The target is a pyridoxamine 5'-phosphate oxidase N-terminal domain-containing protein: MDAWTALGEGKYLLVTTFKRDGTPVATPVWVAVDGTDLVFWTVRDSWKVKRLRRDPRVEVGPSDLRGNPLGPSTAARARLLDDPTSERVRRLIQRKYGILGRLTIGGSRLRRGTKGTIGVAISQDPPPA

The starting antibody Fv, numbered sequentially along its heavy chain (HC) and light chain (LC), is: VH: QITLKESGPTLVKPTQTLTLTCTFSGFSLSPGLVFISWIRQPPGKALEWLALISSDGFSYNNPSLKSRLTVTKDTSKNQVVLTMTNMDPVDTATYYCARLDIAQPFDYWGQGTLVTVSS VL: DIQMTQSPSSLSTSVGDRVTITCRASQGNIHYLAWYQQKPGKAPKLLIYEGSRLGSGVASRFSGSGSGTDFTFTISSLQPEDVATYFCQQYLGDDFTFGQGTKLEIK

Co-folded model of the target and the binder:
Amino acid sequence: MDAWTALGEGKYLLVTTFKRDGTPVATPVWVAVDGTDLVFWTVRDSWKVKRLRRDPRVEVGPSDLRGNPLGPSTAARARLLDDPTSERVRRLIQRKYGILGRLTIGGSRLRRGTKGTIGVAISQDPPPA
Amino acid sequence: QITLKESGPTLVKPTQTLTLTCTFSGFSLSPGLVFISWIRQPPGKALEWLALISSDGFSYNNPSLKSRLTVTKDTSKNQVVLTMTNMDPVDTATYYCARLDIAQPFDYWGQGTLVTVSS
Amino acid sequence: DIQMTQSPSSLSTSVGDRVTITCRASQGNIHYLAWYQQKPGKAPKLLIYEGSRLGSGVASRFSGSGSGTDFTFTISSLQPEDVATYFCQQYLGDDFTFGQGTKLEIK
Repeated sequence: MDAWTALGEGKYLLVTTFKRDGTPVATPVWVAVDGTDLVFWTVRDSWKVKRLRRDPRVEVGPSDLRGNPLGPSTAARARLLDDPTSERVRRLIQRKYGILGRLTIGGSRLRRGTKGTIGVAISQDPPPA
Repeated sequence: QITLKESGPTLVKPTQTLTLTCTFSGFSLSPGLVFISWIRQPPGKALEWLALISSDGFSYNNPSLKSRLTVTKDTSKNQVVLTMTNMDPVDTATYYCARLDIAQPFDYWGQGTLVTVSS
Repeated sequence: DIQMTQSPSSLSTSVGDRVTITCRASQGNIHYLAWYQQKPGKAPKLLIYEGSRLGSGVASRFSGSGSGTDFTFTISSLQPEDVATYFCQQYLGDDFTFGQGTKLEIK
């Protein structure tokens, strides 16, 4: 299993986004593998999503539940997903995290509605030619 | 200090409805992160998870018992109530409420209350 | 749902001995497995979570390991206060399921 896929198979992914002044903000998230992408879901009306709308650059690495890095970071790019693809991401997370995923996504859907959260895909940078 | 305590009847007759209350303190329920769960243990047997509820009203019942179980909450009193209908002698067990933290499942438990269903 | 099977069902051993209890899941790829201690007449106490992480305030003689479907719980040096029933619990499937327990006694 390559290093990129291993990031998506781990318990938590540390996703670093950047403020306008370049300040990094690292957040632990639940992650799944979707083809060649790493995917996660988050609150649509969050600072993380606002940062990604402006600047799609991220760094990703393995994490514990508190956001402590468990290994090196890798540069990557994120994109915000449309509603049907976001629903696919929620289903992938529910399958990976089981009852805990069901509780978390179900509670969020009850409180925020389905459109209150959004999926995010993270693509590995292409290698140099 | 995190505490949970079960209260309710210790003896019920077959077909009656059991109502148990969990009173908790030292923490707050958080949607998607912290829940109250009911778990029972028949004498000498394995634990069986019954149901859970969060502060936003999301609840989930064990599918094998779902028609018999109702879980409600009174967040202002830090209480969660389990109702279980049509009790049978096989439902004799110690009933626990426990905190479910999504990071560390069932990390705090009440002392439990033995409920005997007399034939 | 995921069924949990423990082995052995009971164990009698001496103070200072190494104790090993196993837990097997009916389906693989379990990342979320916990171990509990239940002393007679008491509520369960969480010892290990995520297969190998020690719970808060739990003595370092307790440990967990394993992956996939096979998990091991170890007491490195048995103490008199460790007389209890120990059981595993998966929290990955569509519900929470518990092992039947292993009753640990001292000779």

All structures and binding outcomes here are computed predictions, not measurements.

## Trial 1: Two HC phenylalanines

With HC F35Y and HC F58I, the design is expected to bind about as well as the start, which remains the running best. HC Y35 rests against target L103 just as the phenylalanine does. In CDR-H2, the smaller HC I58 keeps target G106 but trades L103 and G107 for L110. Both positions appear to allow some variation.

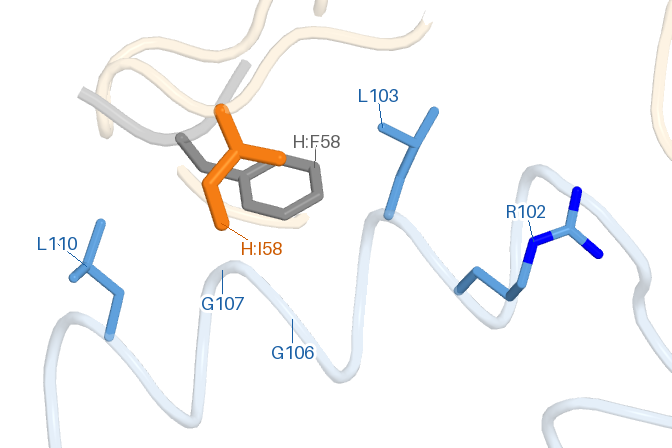
HC F58I near target L103, G106, G107 and L110, with the old side chain gray, the new one orange and the target's residues blue. Here and below, any dashes link polar atoms that lie close in one sampled model; the text counts only contacts that most of the models share.

## Trial 2: CDR-H3 and CDR-L3

HC I102Y, LC Y91I and LC F96I together are expected to give a weaker binder. All three original side chains touch target L100, and HC I102 also meets target W30. The variant cannot be placed reliably, so its contacts are unknown. Exchanging rings and branched side chains may spoil the fit around target L100, even though the patch stays largely hydrophobic.

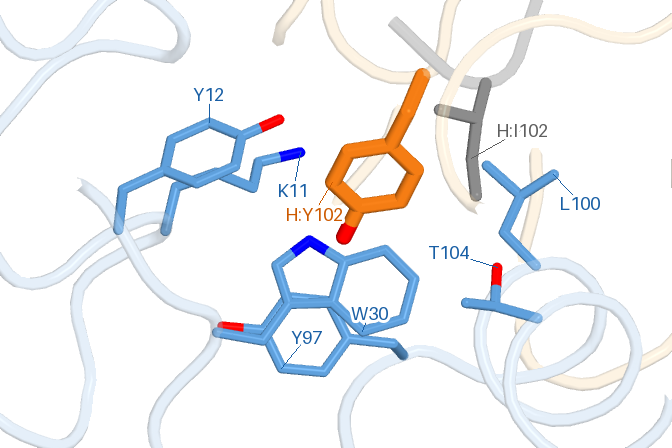
HC I102Y with target Y12, W30, Y97, L100 and T104.

## Trial 3: Three aliphatic replacements

A weaker binder is also expected from HC F58I, LC E50V and LC G93L. In the running best, LC E50 forms a salt bridge with target K11, and LC G93 hydrogen-bonds to target I99, backbone to backbone. No dependable pose emerges. Since HC F58I is tolerated in trial 1, suspicion falls on the lost charge or the added bulk in the LC.

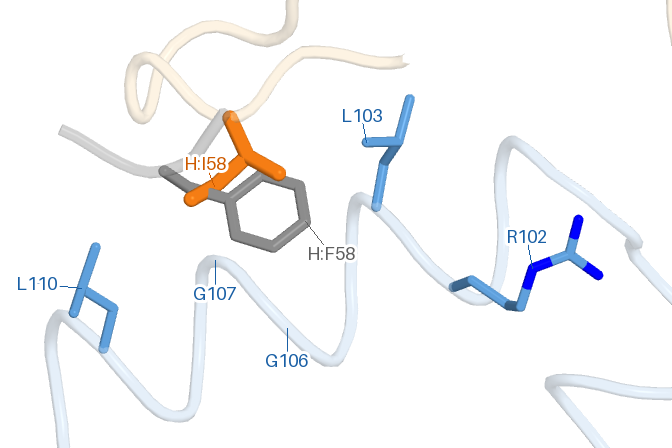
HC F58I beside target R102, L103, G106, G107 and L110.

## Trial 4: CDR-H1 and CDR-H2

The variant carrying HC G32Y, HC F35Q and HC F58N is expected to be a weaker binder. Originally, HC G32 makes a backbone hydrogen bond with target T104, and both phenylalanines lie against target L103. The new binding mode is uncertain, but polar amides are plausibly poor partners for that leucine.

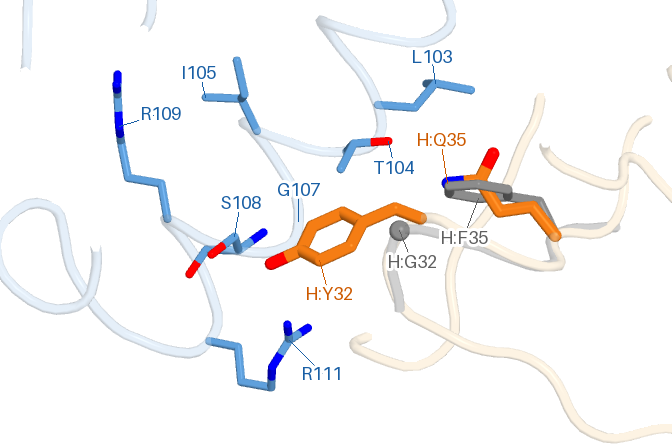
HC G32Y and F35Q laid onto the earlier pose, near target L103, T104, G107 and R111.

## Trial 5: An isoleucine and an aspartate

Pairing HC I102H with LC D94I is expected to make a weaker binder. Histidine brings polarity to a position that touches target W30 and L100, while LC I94 cannot keep the aspartate's salt bridge to target R102. Either could matter, and the modelled complex is too uncertain to say which.

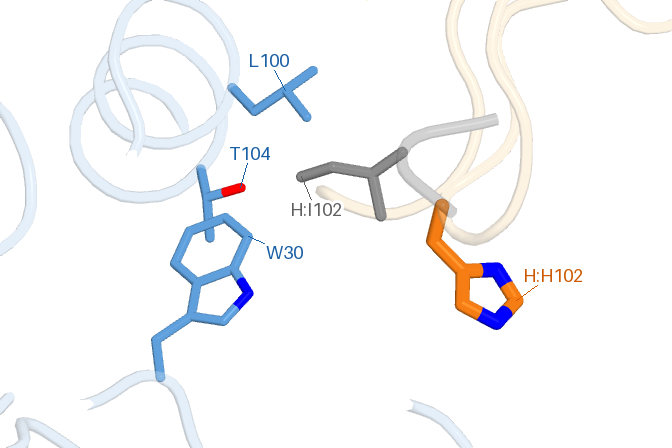
HC I102H overlaid on the earlier pose, with target W30, L100 and T104.

## Trial 6: Two beta-branched side chains

HC A103T with LC L92I leaves expected binding essentially unchanged, so the start is still the running best. HC T103 gives up the alanine's contact with target L65. LC I92 settles against target Y97, whereas the leucine only grazes target K96, G98 and I99. These small gains and losses may cancel.

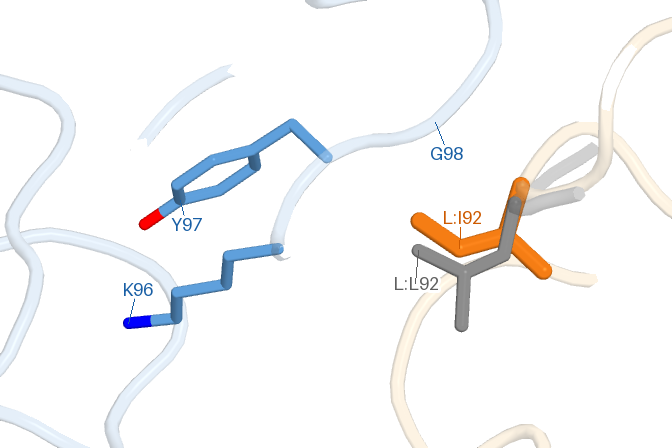
LC L92I next to target K96, Y97 and G98.

## Trial 7: CDR-H1 and CDR-L1

With HC G32D and LC H31F, the design is expected to be a much stronger binder, and it becomes the running best. HC D32 forms a salt bridge with target R111, in place of the glycine's backbone hydrogen bond to target T104. LC H31 only brushes target E9 and K11, but LC F31 lies against target K11, K96 and Y97.

A phenyl ring probably suits this patch because lysines offer long hydrocarbon stems beneath their charges. Next door, LC Y32 gains a hydrogen bond to target Y12 and contact with target L100. The two mutations arrive together, so neither gets sole credit.

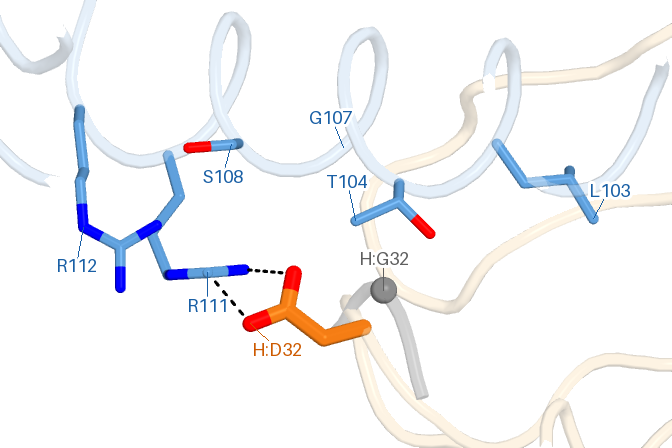
HC G32D among target T104, G107, S108, R111 and R112.

## Trial 8: CDR-H1 and CDR-H3

The reversion HC D32G, combined with HC P105Y, is expected to produce a much weaker binder. The salt bridge to target R111 disappears and the pose shifts, with HC P31 losing target R111 and LC F31 losing target Y97. Neither residue at HC 105 touches the target steadily, though replacing proline could alter CDR-H3 and contribute indirectly.

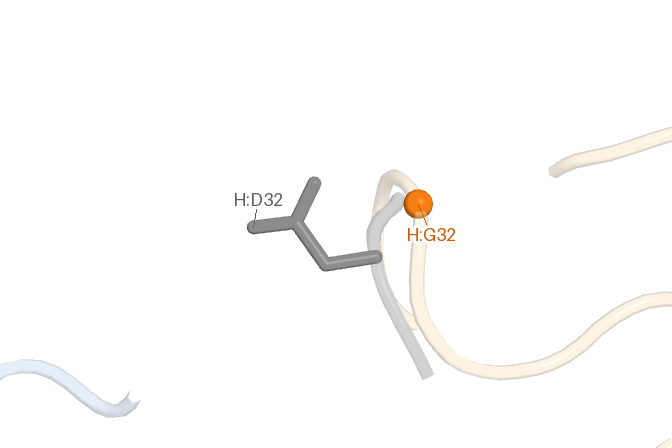
HC D32G with the old binder laid onto the new pose and no target residue close enough to draw.

## Trial 9: Size, polarity and charge

HC L52W, HC I102N and LC E50K yield what is expected to be a far weaker binder. There is no trustworthy pose, but each mutation has a plausible cost. Tryptophan may crowd target L103, asparagine offers less hydrophobic surface to target W30 and L100, and lysine puts a like charge where the glutamate pairs with target K11.

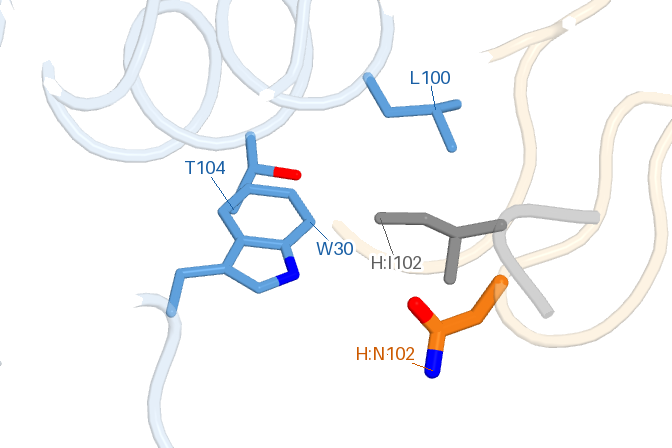
HC I102N placed on the earlier pose, beside target W30, L100 and T104.

## Trial 10: CDR-H2 and CDR-L3

Combining HC F58Y, LC L92F and LC G93A is expected to give a weaker binder. HC Y58 keeps target G106 and L110 but loses L103. LC F92 adds target K96 and moves its backbone hydrogen bond from target G98 to I99, while LC A93 retains its own bond to I99. With so much preserved, the contacts do not clearly explain the decline.

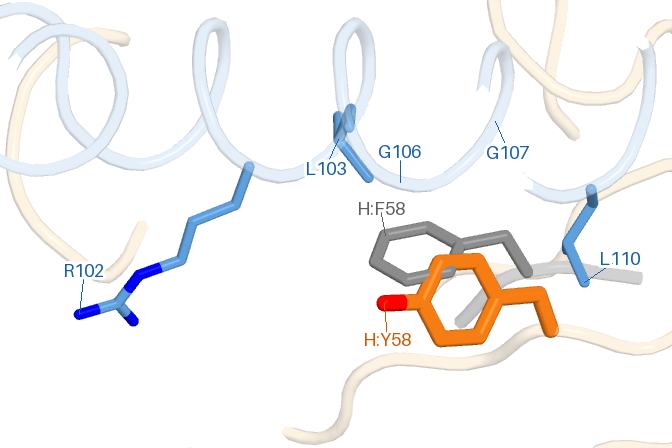
HC F58Y alongside target L103, G106, G107 and L110.

## Trial 11: Two HC aspartates

HC D32G plus HC D56E is expected to bind on a par with the running best and is not carried forward. HC G32 loses the salt bridge to target R111. However, where HC D56 touches only target L110, the longer glutamate also reaches target G107 and pairs with R111. One acid may be compensating for the other from a different loop.

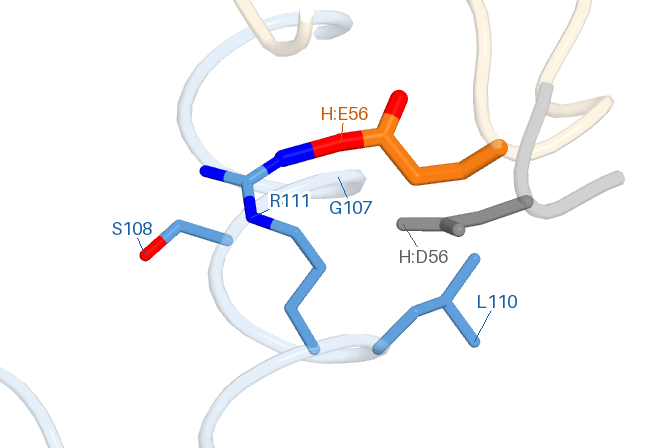
HC D56E with target G107, S108, L110 and R111.

## Trial 12: Two LC phenylalanines

A much weaker binder is expected from LC F31D and LC F96W. In the running best, LC F31 covers target K11, K96 and Y97, and LC F96 touches target I99. The variant's placement is unresolved. An acid might seem a natural partner for two lysines, but it may not replace the ring's packing, and tryptophan may be too large beside target I99.

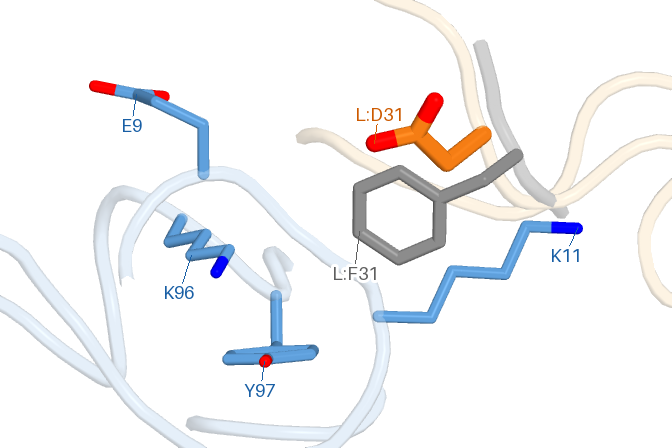
LC F31D near target E9, K11, K96 and Y97.

## Trial 13: CDR-L2 and CDR-L3

The design with LC E50D and LC G93T is expected to be a much weaker binder. LC D50 keeps the charge but loses the salt bridge to target K11, probably because it is one methylene shorter. LC T93 loses the glycine's backbone hydrogen bond to target I99, which bonds to LC L92 instead. A branched side chain may disturb this close backbone approach.

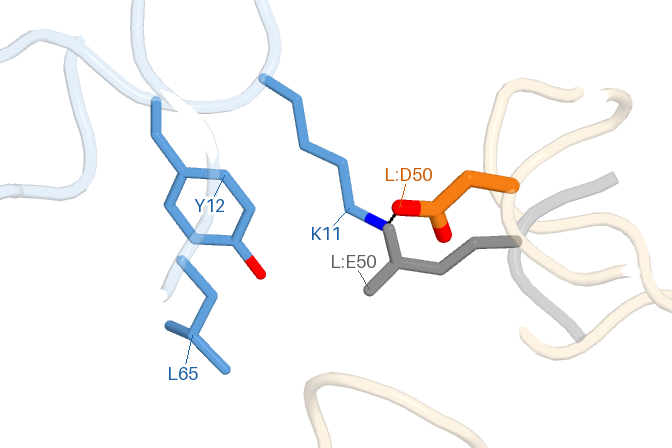
LC E50D beside target K11, Y12 and L65.

## Trial 14: An arginine and a leucine

HC D32R with LC F96L makes no appreciable difference to expected binding, and the running best stands. LC L96 touches target I99 as the phenylalanine does. HC R32 loses the salt bridge to target R111 and finds no steady partner, so that bridge is apparently not indispensable. New contacts from HC L52 to target I99 and from HC D56 to target G107 may offset it.

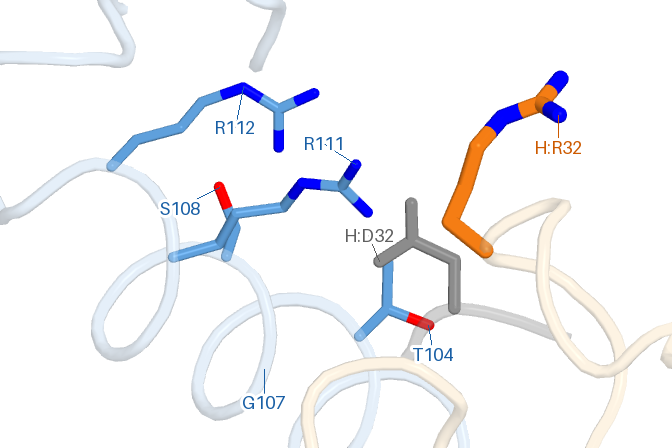
HC D32R with target T104, G107, S108, R111 and R112.

## Trial 15: Three HC loop positions

HC S28T, HC L33R and HC D56Y are expected to make a stronger binder, and all three enter the running best. HC 28 and 33 have no steady target contact before or after. HC Y56 keeps target L110 and adds R111, whose long side chain can pack well against a ring. Elsewhere, HC P31 gains target G107 and HC Y60 gains target L103. The tyrosine is the most direct explanation, though indirect effects of the other mutations remain possible.

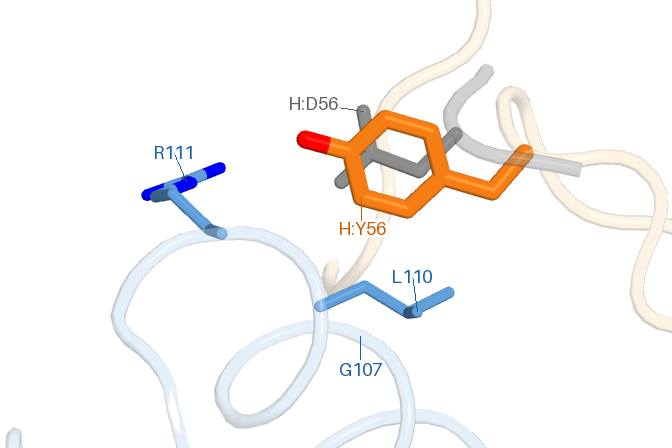
HC D56Y near target G107, L110 and R111.

## Trial 16: A glycine and a tryptophan

With HC D32G and LC Y91W, the result is expected to be a far weaker binder. In the running best, HC D32 touches and hydrogen-bonds to target T104 while pairing with target R111, and LC Y91 rests on target L100. The variant has no reliable pose. Losing the aspartate's contacts, crowding target L100, or both could be responsible.

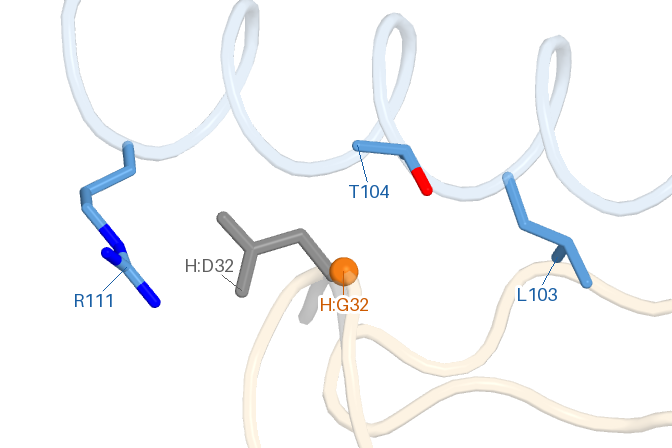
HC D32G superimposed on the earlier pose, with target L103, T104 and R111.

## Trial 17: One proline out, another in

HC P31L and HC A103P are expected to give a much stronger binder, which becomes the running best. HC L31 keeps the proline's contacts with target G107 and R111 and extends to L110. In CDR-H3, HC A103 only skims target L65, whereas HC P103 nestles against target Y12, W30 and L65. Its ring probably fills this hydrophobic patch better and may stiffen the loop.

HC D32 also gains target G107 and S108, while HC Y56 loses its contacts with target L110 and R111. Neither mutation is tested alone.

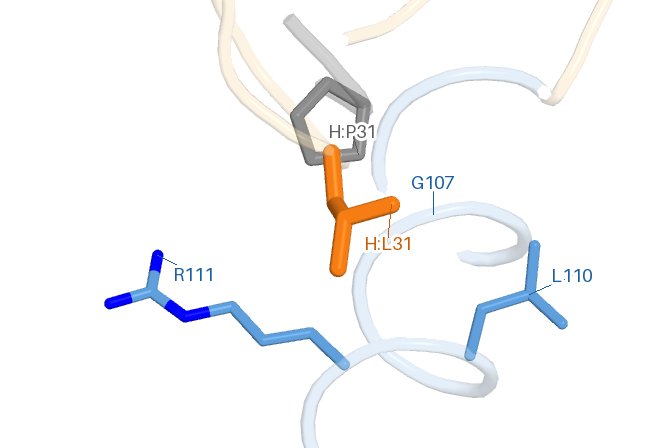
HC P31L beside target G107, L110 and R111.

The overall best design carries HC S28T, P31L, G32D, L33R, D56Y and A103P, plus LC H31F, and is expected to be a much stronger binder than the start. Its interface is predicted with confidence, and its sequence is: VH: QITLKESGPTLVKPTQTLTLTCTFSGFTLSLDRVFISWIRQPPGKALEWLALISSYGFSYNNPSLKSRLTVTKDTSKNQVVLTMTNMDPVDTATYYCARLDIPQPFDYWGQGTLVTVSS VL: DIQMTQSPSSLSTSVGDRVTITCRASQGNIFYLAWYQQKPGKAPKLLIYEGSRLGSGVASRFSGSGSGTDFTFTISSLQPEDVATYFCQQYLGDDFTFGQGTKLEIK

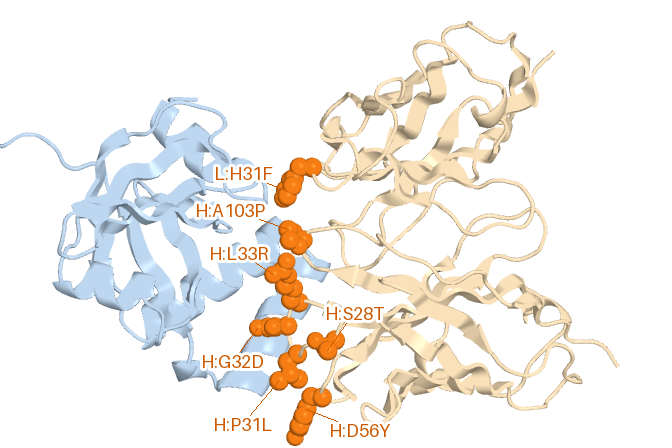
The whole final complex, with the target pale blue, the binder pale orange and side chains that differ from the start as orange spheres.

For this target, the predictions favor a closely fitted hydrophobic center. HC I102, LC Y91 and LC F96 surround target L100, while HC F35, L52 and Y60 cover target L103. Around that center they favor more nonpolar packing: leucine at HC 31 against the helix bearing target L110, proline at HC 103 against target Y12, W30 and L65, and phenylalanine at LC 31 against target K11, K96 and Y97.

They also favor acids that reach the target's basic residues: LC E50 for K11, LC D94 for R102, and HC D32 for R111 and R112, although that last pairing appears replaceable. Glycine is preferred at LC 93, where the backbone bonds to target I99.

Because mutations come in groups, the cautions are inferences. The predictions argue against polar or aromatic replacements at HC 102, tryptophan in the central positions HC 52, LC 91 and LC 96, any side chain at LC 93, and shortening, neutralizing or reversing the acid at LC 50.